Editing a nanobody against a Burkholderiaceae plasmid stabilization protein

This site posed a problem of mixed chemistry. Its helices and a short stretch of strand placed leucines, isoleucines and aromatic rings close to a lysine and several aspartates. A binder on such a surface has to cover nonpolar side chains without cutting charged ones off from water or a suitable partner.

The target was a plasmid stabilization protein from Burkholderiaceae: MALDVTWSQEALDDLKRLYDFLVLNNPAAATQSTIDLIDGVDFVVDNPGLAVKLPQFAPVDIRRAFVSRYEIRFAFNLSDDQIDVVRIFSQREDR

The starting binder was a nanobody (VHH): EVQLVESGGGVVQPGGSLRLSCVASRITFNINYMAWYRQTPGNQRDWLATILGEDQKGYADSVKGRFTVSRDNAKNTVYLQMNSLRPEDTALYYCRDLLSLYWGQGTLVTVSS

Predicted structure:
Amino acid sequence: MALDVTWSQEALDDLKRLYDFLVLNNPAAATQSTIDLIDGVDFVVDNPGLAVKLPQFAPVDIRRAFVSRYEIRFAFNLSDDQIDVVRIFSQREDR
Amino acid sequence: EVQLVESGGGVVQPGGSLRLSCVASRITFNINYMAWYRQTPGNQRDWLATILGEDQKGYADSVKGRFTVSRDNAKNTVYLQMNSLRPEDTALYYCRDLLSLYWGQGTLVTVSS
């Protein structure tokens, strides 16, 4: 069964923040980085074993994957065949 | 299935203006995260403009100051306002939903005397 992906408002706000950080210096690169990040999300959804559980969030099934320069956090709801993108961080950010 | 539909293309004289529309027909598309591209024969699609969220916009140098991206949430539509058009702006114009990576079908703009 295919997994559905949704984006939380927090993850959408993270995309805006990451784009805004890049866009002033190189708008084409900012757009391409956003596309690469979203491609990476699709890749993880197609290969969910790439996402590693973060046990500190149990019983909520939060997992993490690294795509390019980004750390992406997902909430897995496998009983509903759903993965939510919940947070995105660049590896250069303080959290 | 066709889920993004561009319109507003046509023939216009140099110096003229056109407004392109991209209507998202399914509620699952998020018009706040969209980009515009254009393509001439034998070339790859060139990025023109991106809108993310309410006020985050980016433009290619070739169109900055002449093109403006905007949206109307009530109509589920993203716009590309093109001013001061030049013959080199002649192309097939596409919108793209960045969250699904889907493309529209394209609308043709011809800038010609």

All structures and binding outcomes here were computed, and none was measured in the lab. Numbering runs sequentially along each chain and follows no antibody scheme. Each mutant was made from, and compared with, the template, meaning the best design up to that point.

1. Consider Y33L/L99F, which was predicted to worsen binding. The binder's Tyr33, in CDR1, had lain against target Leu12 and Lys16 and hydrogen-bonded to the Leu12 backbone, while Leu99, in CDR3, met target Trp7 and Leu12. Leucine could not supply that bond, and phenylalanine needed more room. The mutant had no reliable pose, and either edit could have been responsible.

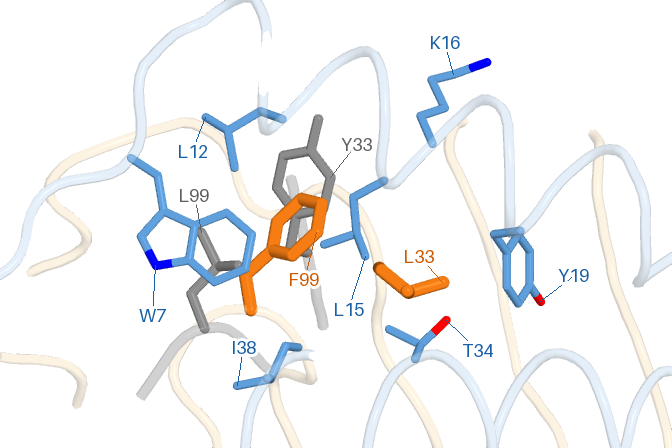
Y33L/L99F near target Trp7, Leu12 and Lys16, with old side chains in gray, new ones in orange and target residues in blue. The close-ups each come from a single predicted structure, whose polar contacts are dashed; a bond that most other predictions lack is treated as absent in the text.

2. L98P was likely a setback. Leu98, in the binder's CDR3, had rested on target Ile35, a natural pairing of aliphatic side chains. Proline has less reach and restricts the backbone, which may explain why the mutant could not be placed with confidence.

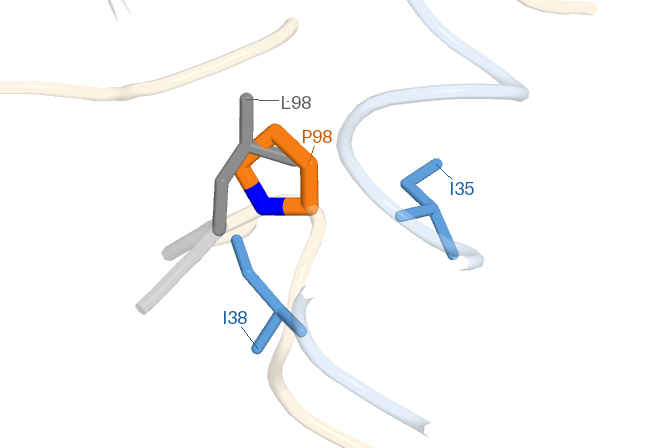
L98P laid onto the earlier design's pose, near target Ile35 and Ile38.

3. Following L101M, the binder was predicted to bind more weakly. Its CDR3 residue Leu101 had touched target Ile38 and Asp39. Methionine is also hydrophobic, but unbranched and more flexible, so shape may have mattered here. No dependable pose emerged to check that idea.

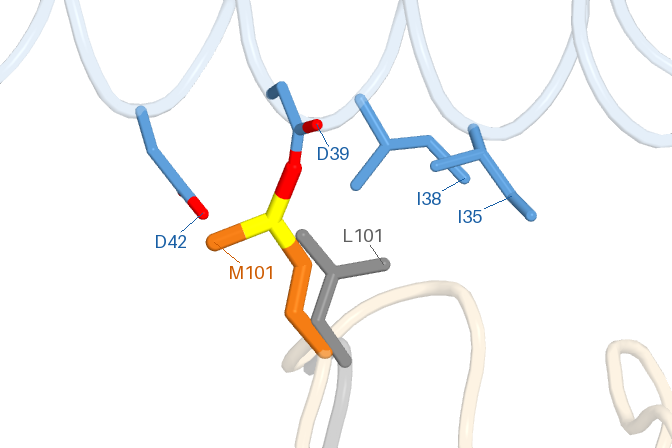
L101M near target Ile35, Ile38, Asp39 and Asp42.

4. Judged against the template, the G58L mutant's modelled hold was looser. The binder's Gly58, in CDR2, had used its backbone to hydrogen-bond with target Tyr19. Such a close approach may have left little room for a side chain, although the mutant's placement was too uncertain to show a clash.

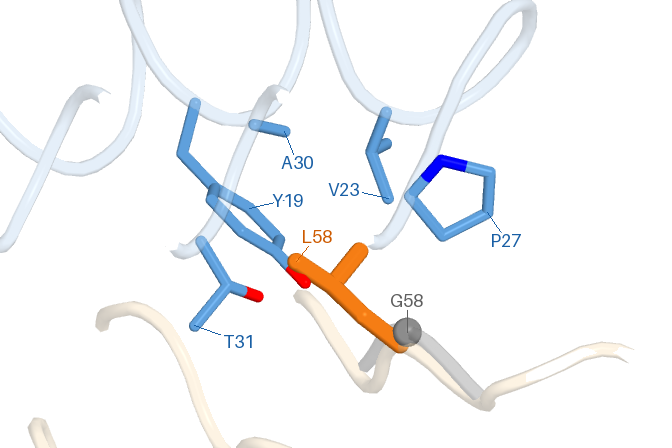
G58L laid onto the earlier design's pose, near target Tyr19, Val23 and Thr31.

5. With Y33F/G53A, the binder was expected to bind less tightly. Phenylalanine kept the ring of binder Tyr33 but lacked its hydroxyl, the likely donor to the target's Leu12 backbone. Alanine added a methyl group in CDR2, where Gly53 had only grazed target Lys16. No convincing complex formed, and the two effects could not be separated.

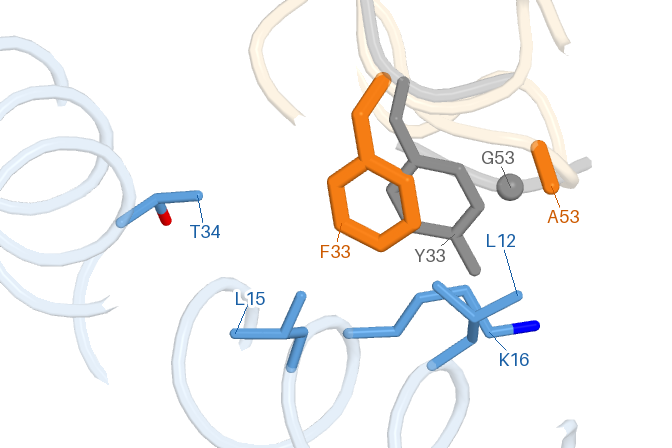
Y33F/G53A near target Leu12, Leu15 and Lys16.

6. The next edit was T50S, and the computed outcome was a decline. Thr50, in the binder's CDR2, had leaned on target Tyr19 and hydrogen-bonded to target Thr31. Serine retained a hydroxyl but dropped the methyl, and the pose became uncertain. This suggested that nonpolar bulk counted at this position.

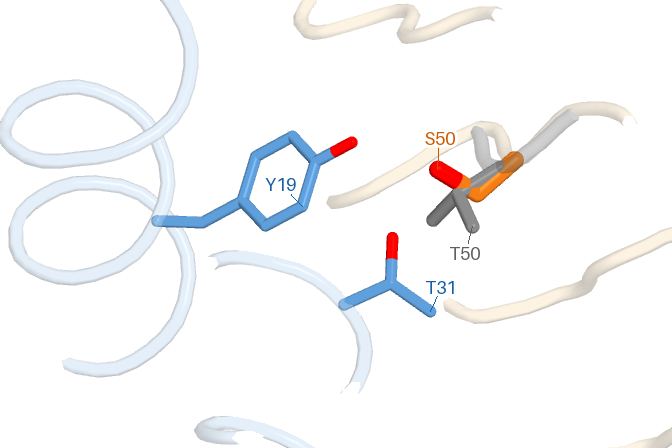
T50S laid onto the earlier design's pose, near target Tyr19 and Thr31.

7. Consider Q56H, which tended to weaken binding in the prediction. Gln56, in the binder's CDR2, had stretched along target Lys16, Tyr19 and Asp20. Histidine's stiff ring may have followed that surface less easily than a flexible chain, but there was no trustworthy pose to inspect.

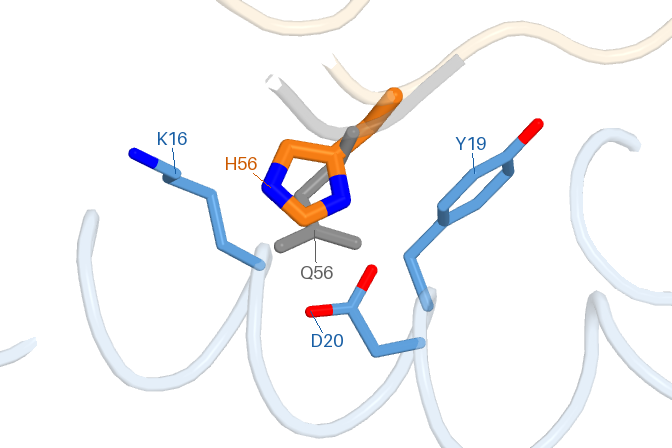
Q56H near target Lys16, Tyr19 and Asp20.

8. K57L/S100T was likely an improvement, and it became the template. In the binder's CDR2, Lys57 had brushed target Tyr19 and Val23, and Leu57 brushed only Tyr19. In CDR3, Ser100 had no steady contact, and Thr100 just reached target Asp42. Elsewhere, the binder's framework Trp47 gained a hydrogen bond to target Thr31 and its CDR2 Leu52 met target Thr34, while the bond from Gly58 to Tyr19 disappeared. The edited residues' own contacts did not explain the gain, so the effect may have been indirect, and neither edit could be credited alone.

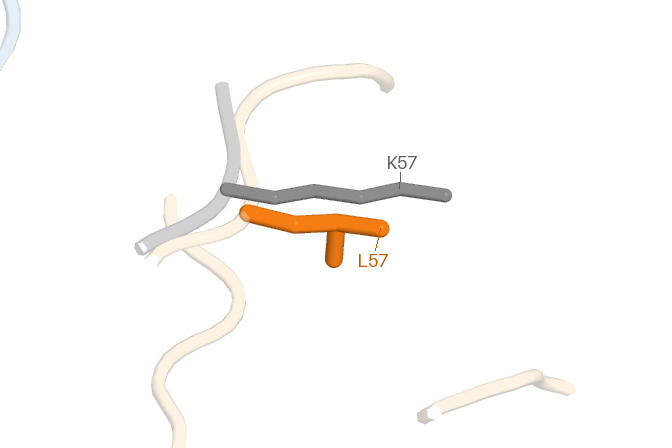
K57L, with no target residue close enough to be drawn.

9. Following Q56R/L101G, predicted binding was weaker. Binder Arg56 kept contact with target Lys16 and Tyr19 and formed a salt bridge with Asp20, though its positive charge sat near that of Lys16. Leu101 had covered target Ile35, Ile38 and Asp39, whereas Gly101 scarcely reached Asp42. The pose shifted, giving the binder's CDR3 Arg96 salt bridges to target Asp39 and Asp42. Trp47 moved onto target Ile35, leaving Pro27 and Ala28 and losing its bond to Thr31. The lost leucine packing or the charge repulsion may have outweighed the new ion pairs.

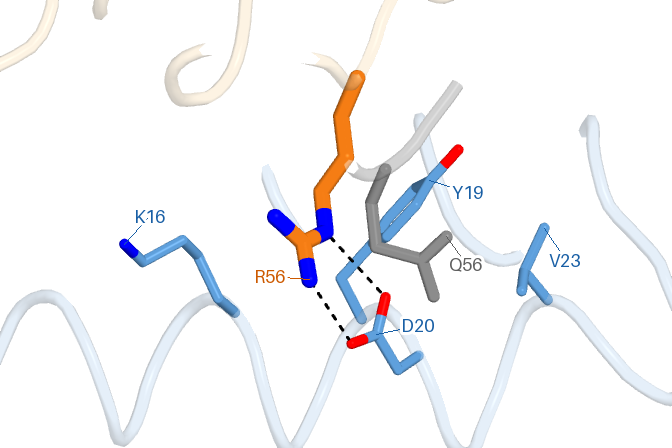
Q56R near target Lys16, Tyr19, Asp20 and Val23.

10. Judged against the template, the T28I/Q56R mutant's predicted hold was firmer, and both edits were carried forward. Binder position 28, in CDR1, made no lasting target contact as either threonine or isoleucine. Arg56 again lay along target Lys16 and Tyr19 and paired with Asp20, this time with no close like-charge approach noted. The pose shifted as before, with Trp47 moving to Ile35 and Arg96 bridging to Asp39 and Asp42. Arginine plausibly suited this spot because its long stem could pack while its tip reached the acid, although Q56R was never tested alone. The comparison also pointed to L101G as the likely liability in the previous mutant.

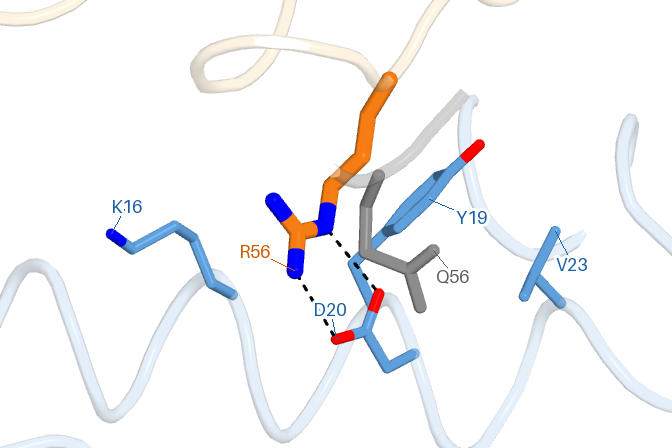
Q56R beside target Lys16, Tyr19, Asp20 and Val23.

11. With Y33D, the binder was expected to bind far less tightly. In the new template, binder Tyr33 sat against target Leu12 and Leu15. Aspartate replaced a broad ring with a short, charged group that is costly to bury beside leucines. That mismatch probably explained the lack of a credible pose.

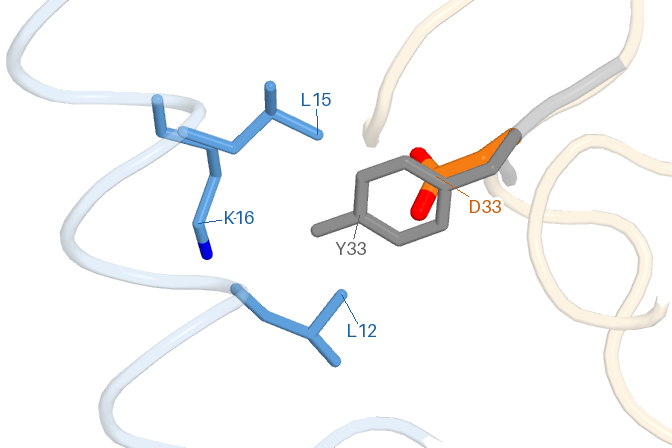
Y33D laid onto the earlier design's pose, near target Leu12, Leu15 and Lys16.

12. The binder next received L98I/L99P, and the computed outcome was a steep decline. Its Leu98 had contacted target Ile35 and Ile38. Leu99 had nestled against target Trp7 and Leu12, with a backbone hydrogen bond to Trp7. Isoleucine moved the branch point toward the backbone, and proline removed an amide hydrogen. The complex was poorly defined, and either change might have disturbed CDR3.

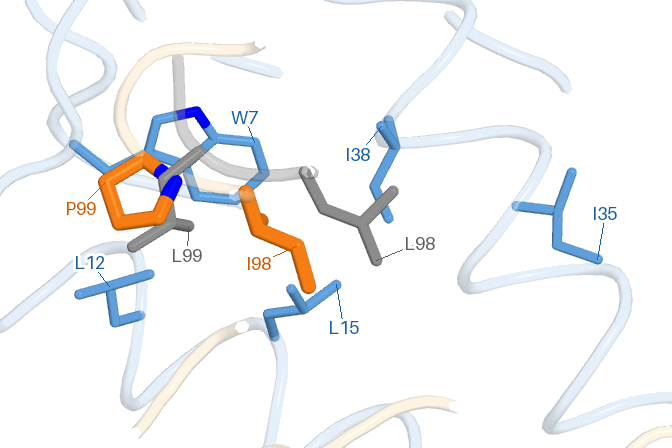
L98I/L99P near target Trp7, Leu12, Ile35 and Ile38.

13. Consider L57M/G58I, which was predicted to worsen binding greatly. Binder Leu57 and Gly58 had only skimmed target Tyr19 and Thr31, respectively, so little direct contact was at stake. Yet no reliable pose remained. As with G58L, replacing glycine may have crowded the interface or strained the backbone, though L57M could have contributed.

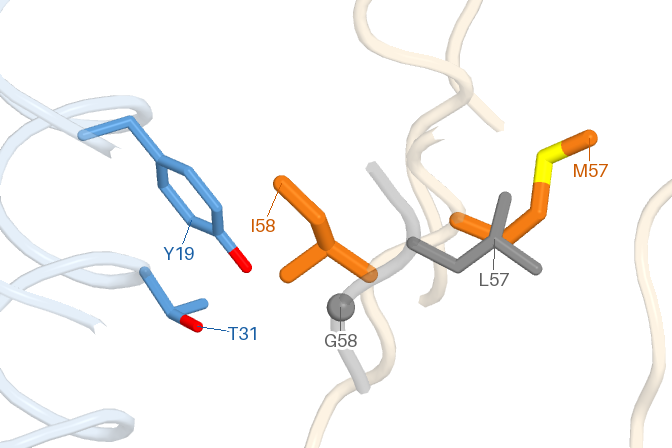
L57M/G58I near target Tyr19 and Thr31.

14. L99P alone was likely a major setback, and it left the binder's placement unresolved. Proline could neither match binder Leu99's reach toward target Trp7 and Leu12 nor donate a backbone hydrogen bond to the strand at Trp7. This edit was enough to account for the decline in mutant 12, leaving the effect of L98I unknown.

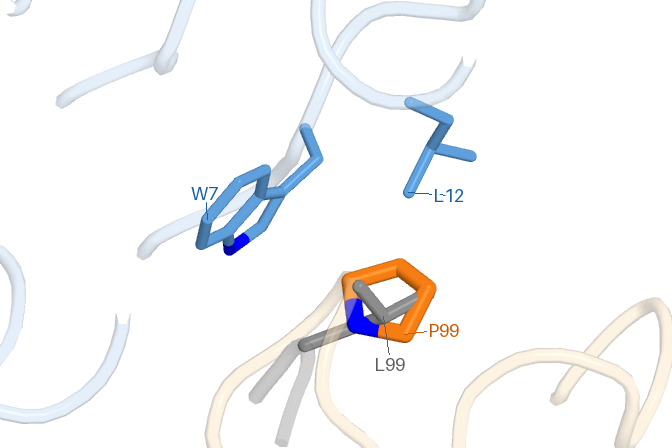
L99P near target Trp7 and Leu12.

15. Following Y33Q/L99I, the binder was predicted to bind much more weakly. Glutamine put a polar amide where binder Tyr33 had covered target Leu12 and Leu15. Isoleucine kept position 99 hydrophobic but changed the shape presented to target Trp7 and Leu12. Both edits may have loosened the fit around Leu12, but without a settled pose their shares were unclear.

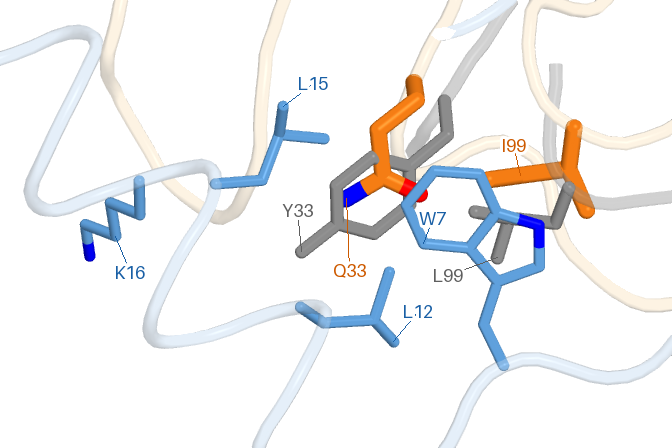
Y33Q/L99I near target Trp7, Leu12, Leu15 and Lys16.

16. Judged against the template, the L101S mutant's modelled hold was far looser. Binder Leu101 had by now settled against target Val5 and Asp42. Serine hydrogen-bonded to Asp42 but gave up that packing, and binder Tyr33 lost touch with target Leu15. The new bond apparently could not repay the loss. Together with the methionine and glycine mutants, this suggested that both leucine's bulk and its shape mattered.

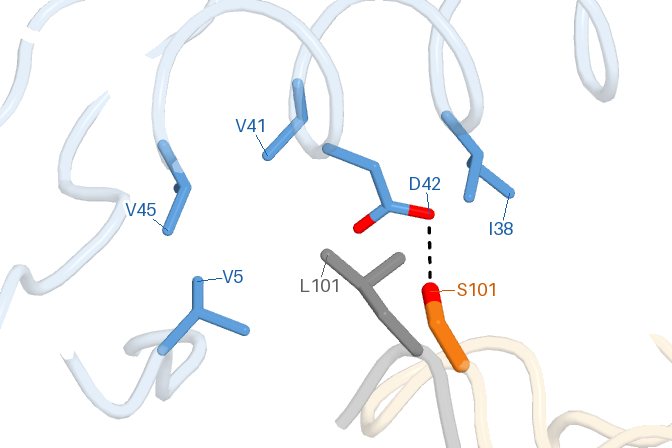
L101S near target Val5, Ile38 and Asp42.

17. With T50L, the binder was expected to bind more tightly, and this mutant became the template. In the shifted pose, binder Thr50 had made only glancing contact with target Thr31 and Ile35. Leu50 fitted against Thr31 and Thr34, whose methyl groups can offer a nonpolar surface. Binder Trp47 gained packing and a hydrogen bond with target Gln32, and Leu52 reached target Lys16, although Tyr33 left Leu15. Leucine probably filled space that threonine could not, consistent with the earlier decline for the smaller serine.

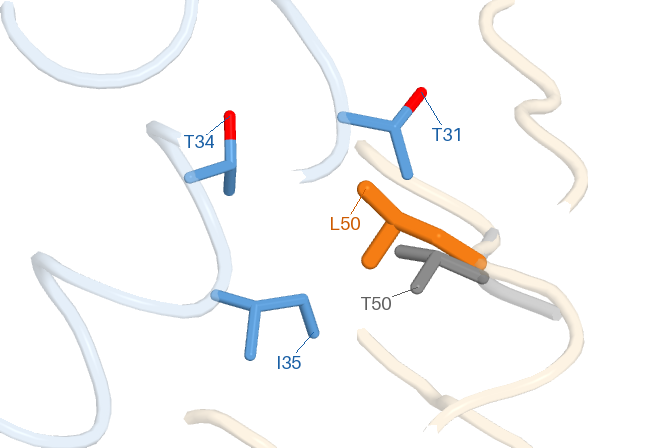
T50L near target Thr31, Thr34 and Ile35.

18. The edits Y33D/L50V were made together, and the computed outcome was a large decline with no dependable pose. Aspartate again removed the binder ring that covered target Leu12, while valine shortened the side chain that met target Thr31 and Thr34. Y33D had already been very damaging alone, so this said little about valine.

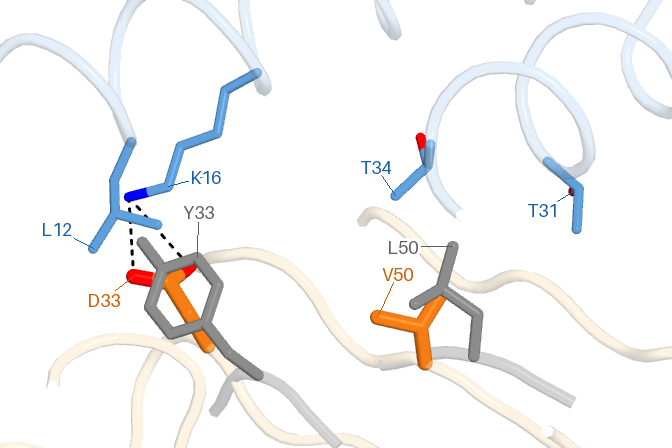
Y33D/L50V near target Leu12, Lys16, Thr31 and Thr34.

The best design overall was mutant 17, carrying T28I/T50L/Q56R/K57L/S100T. It was predicted to bind far better than the starting nanobody, with a confidently modelled interface.

Its sequence was: EVQLVESGGGVVQPGGSLRLSCVASRIIFNINYMAWYRQTPGNQRDWLALILGEDRLGYADSVKGRFTVSRDNAKNTVYLQMNSLRPEDTALYYCRDLLTLYWGQGTLVTVSS

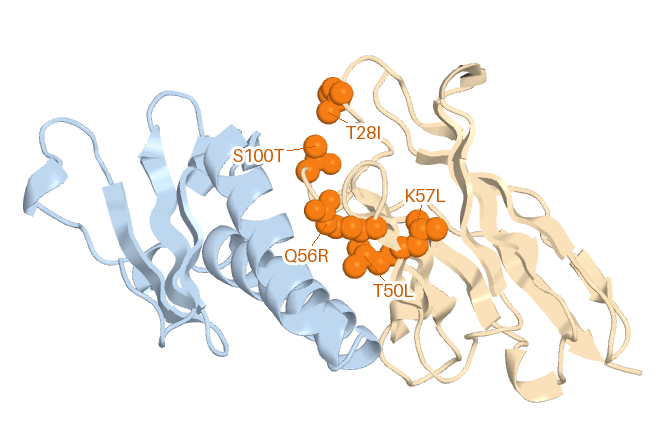
The final complex, with the target in pale blue, the binder in pale orange and side chains that differ from the start as orange spheres.

For this target, the predictions favored a well-fitted hydrophobic center. The binder's Tyr33 and Leu99 covered target Leu12, and Leu99 also secured the strand at Trp7 through its side chain and backbone. Binder Leu50 met target Thr31 and Thr34, Leu98 met Ile38, and Leu101 lay against Asp42. Trp47 and Leu52, neither of which was edited, added broad contact: Trp47 with target Thr31, Gln32 and Ile35, and Leu52 with Leu15, Lys16, Tyr19 and Thr34.

At the acidic patches, the predictions favored long, positively charged side chains, with binder Arg56 paired to target Asp20 and the unedited Arg96 to Asp39 and Asp42. They argued against a negative charge at binder position 33, proline at 98 or 99, serine at 50, histidine at 56, bulk at 58, and smaller or more flexible replacements for Leu101. Even conservative swaps could lower predicted binding, while the clearest single gain came from a larger hydrophobic side chain where the existing one had fallen short of the target.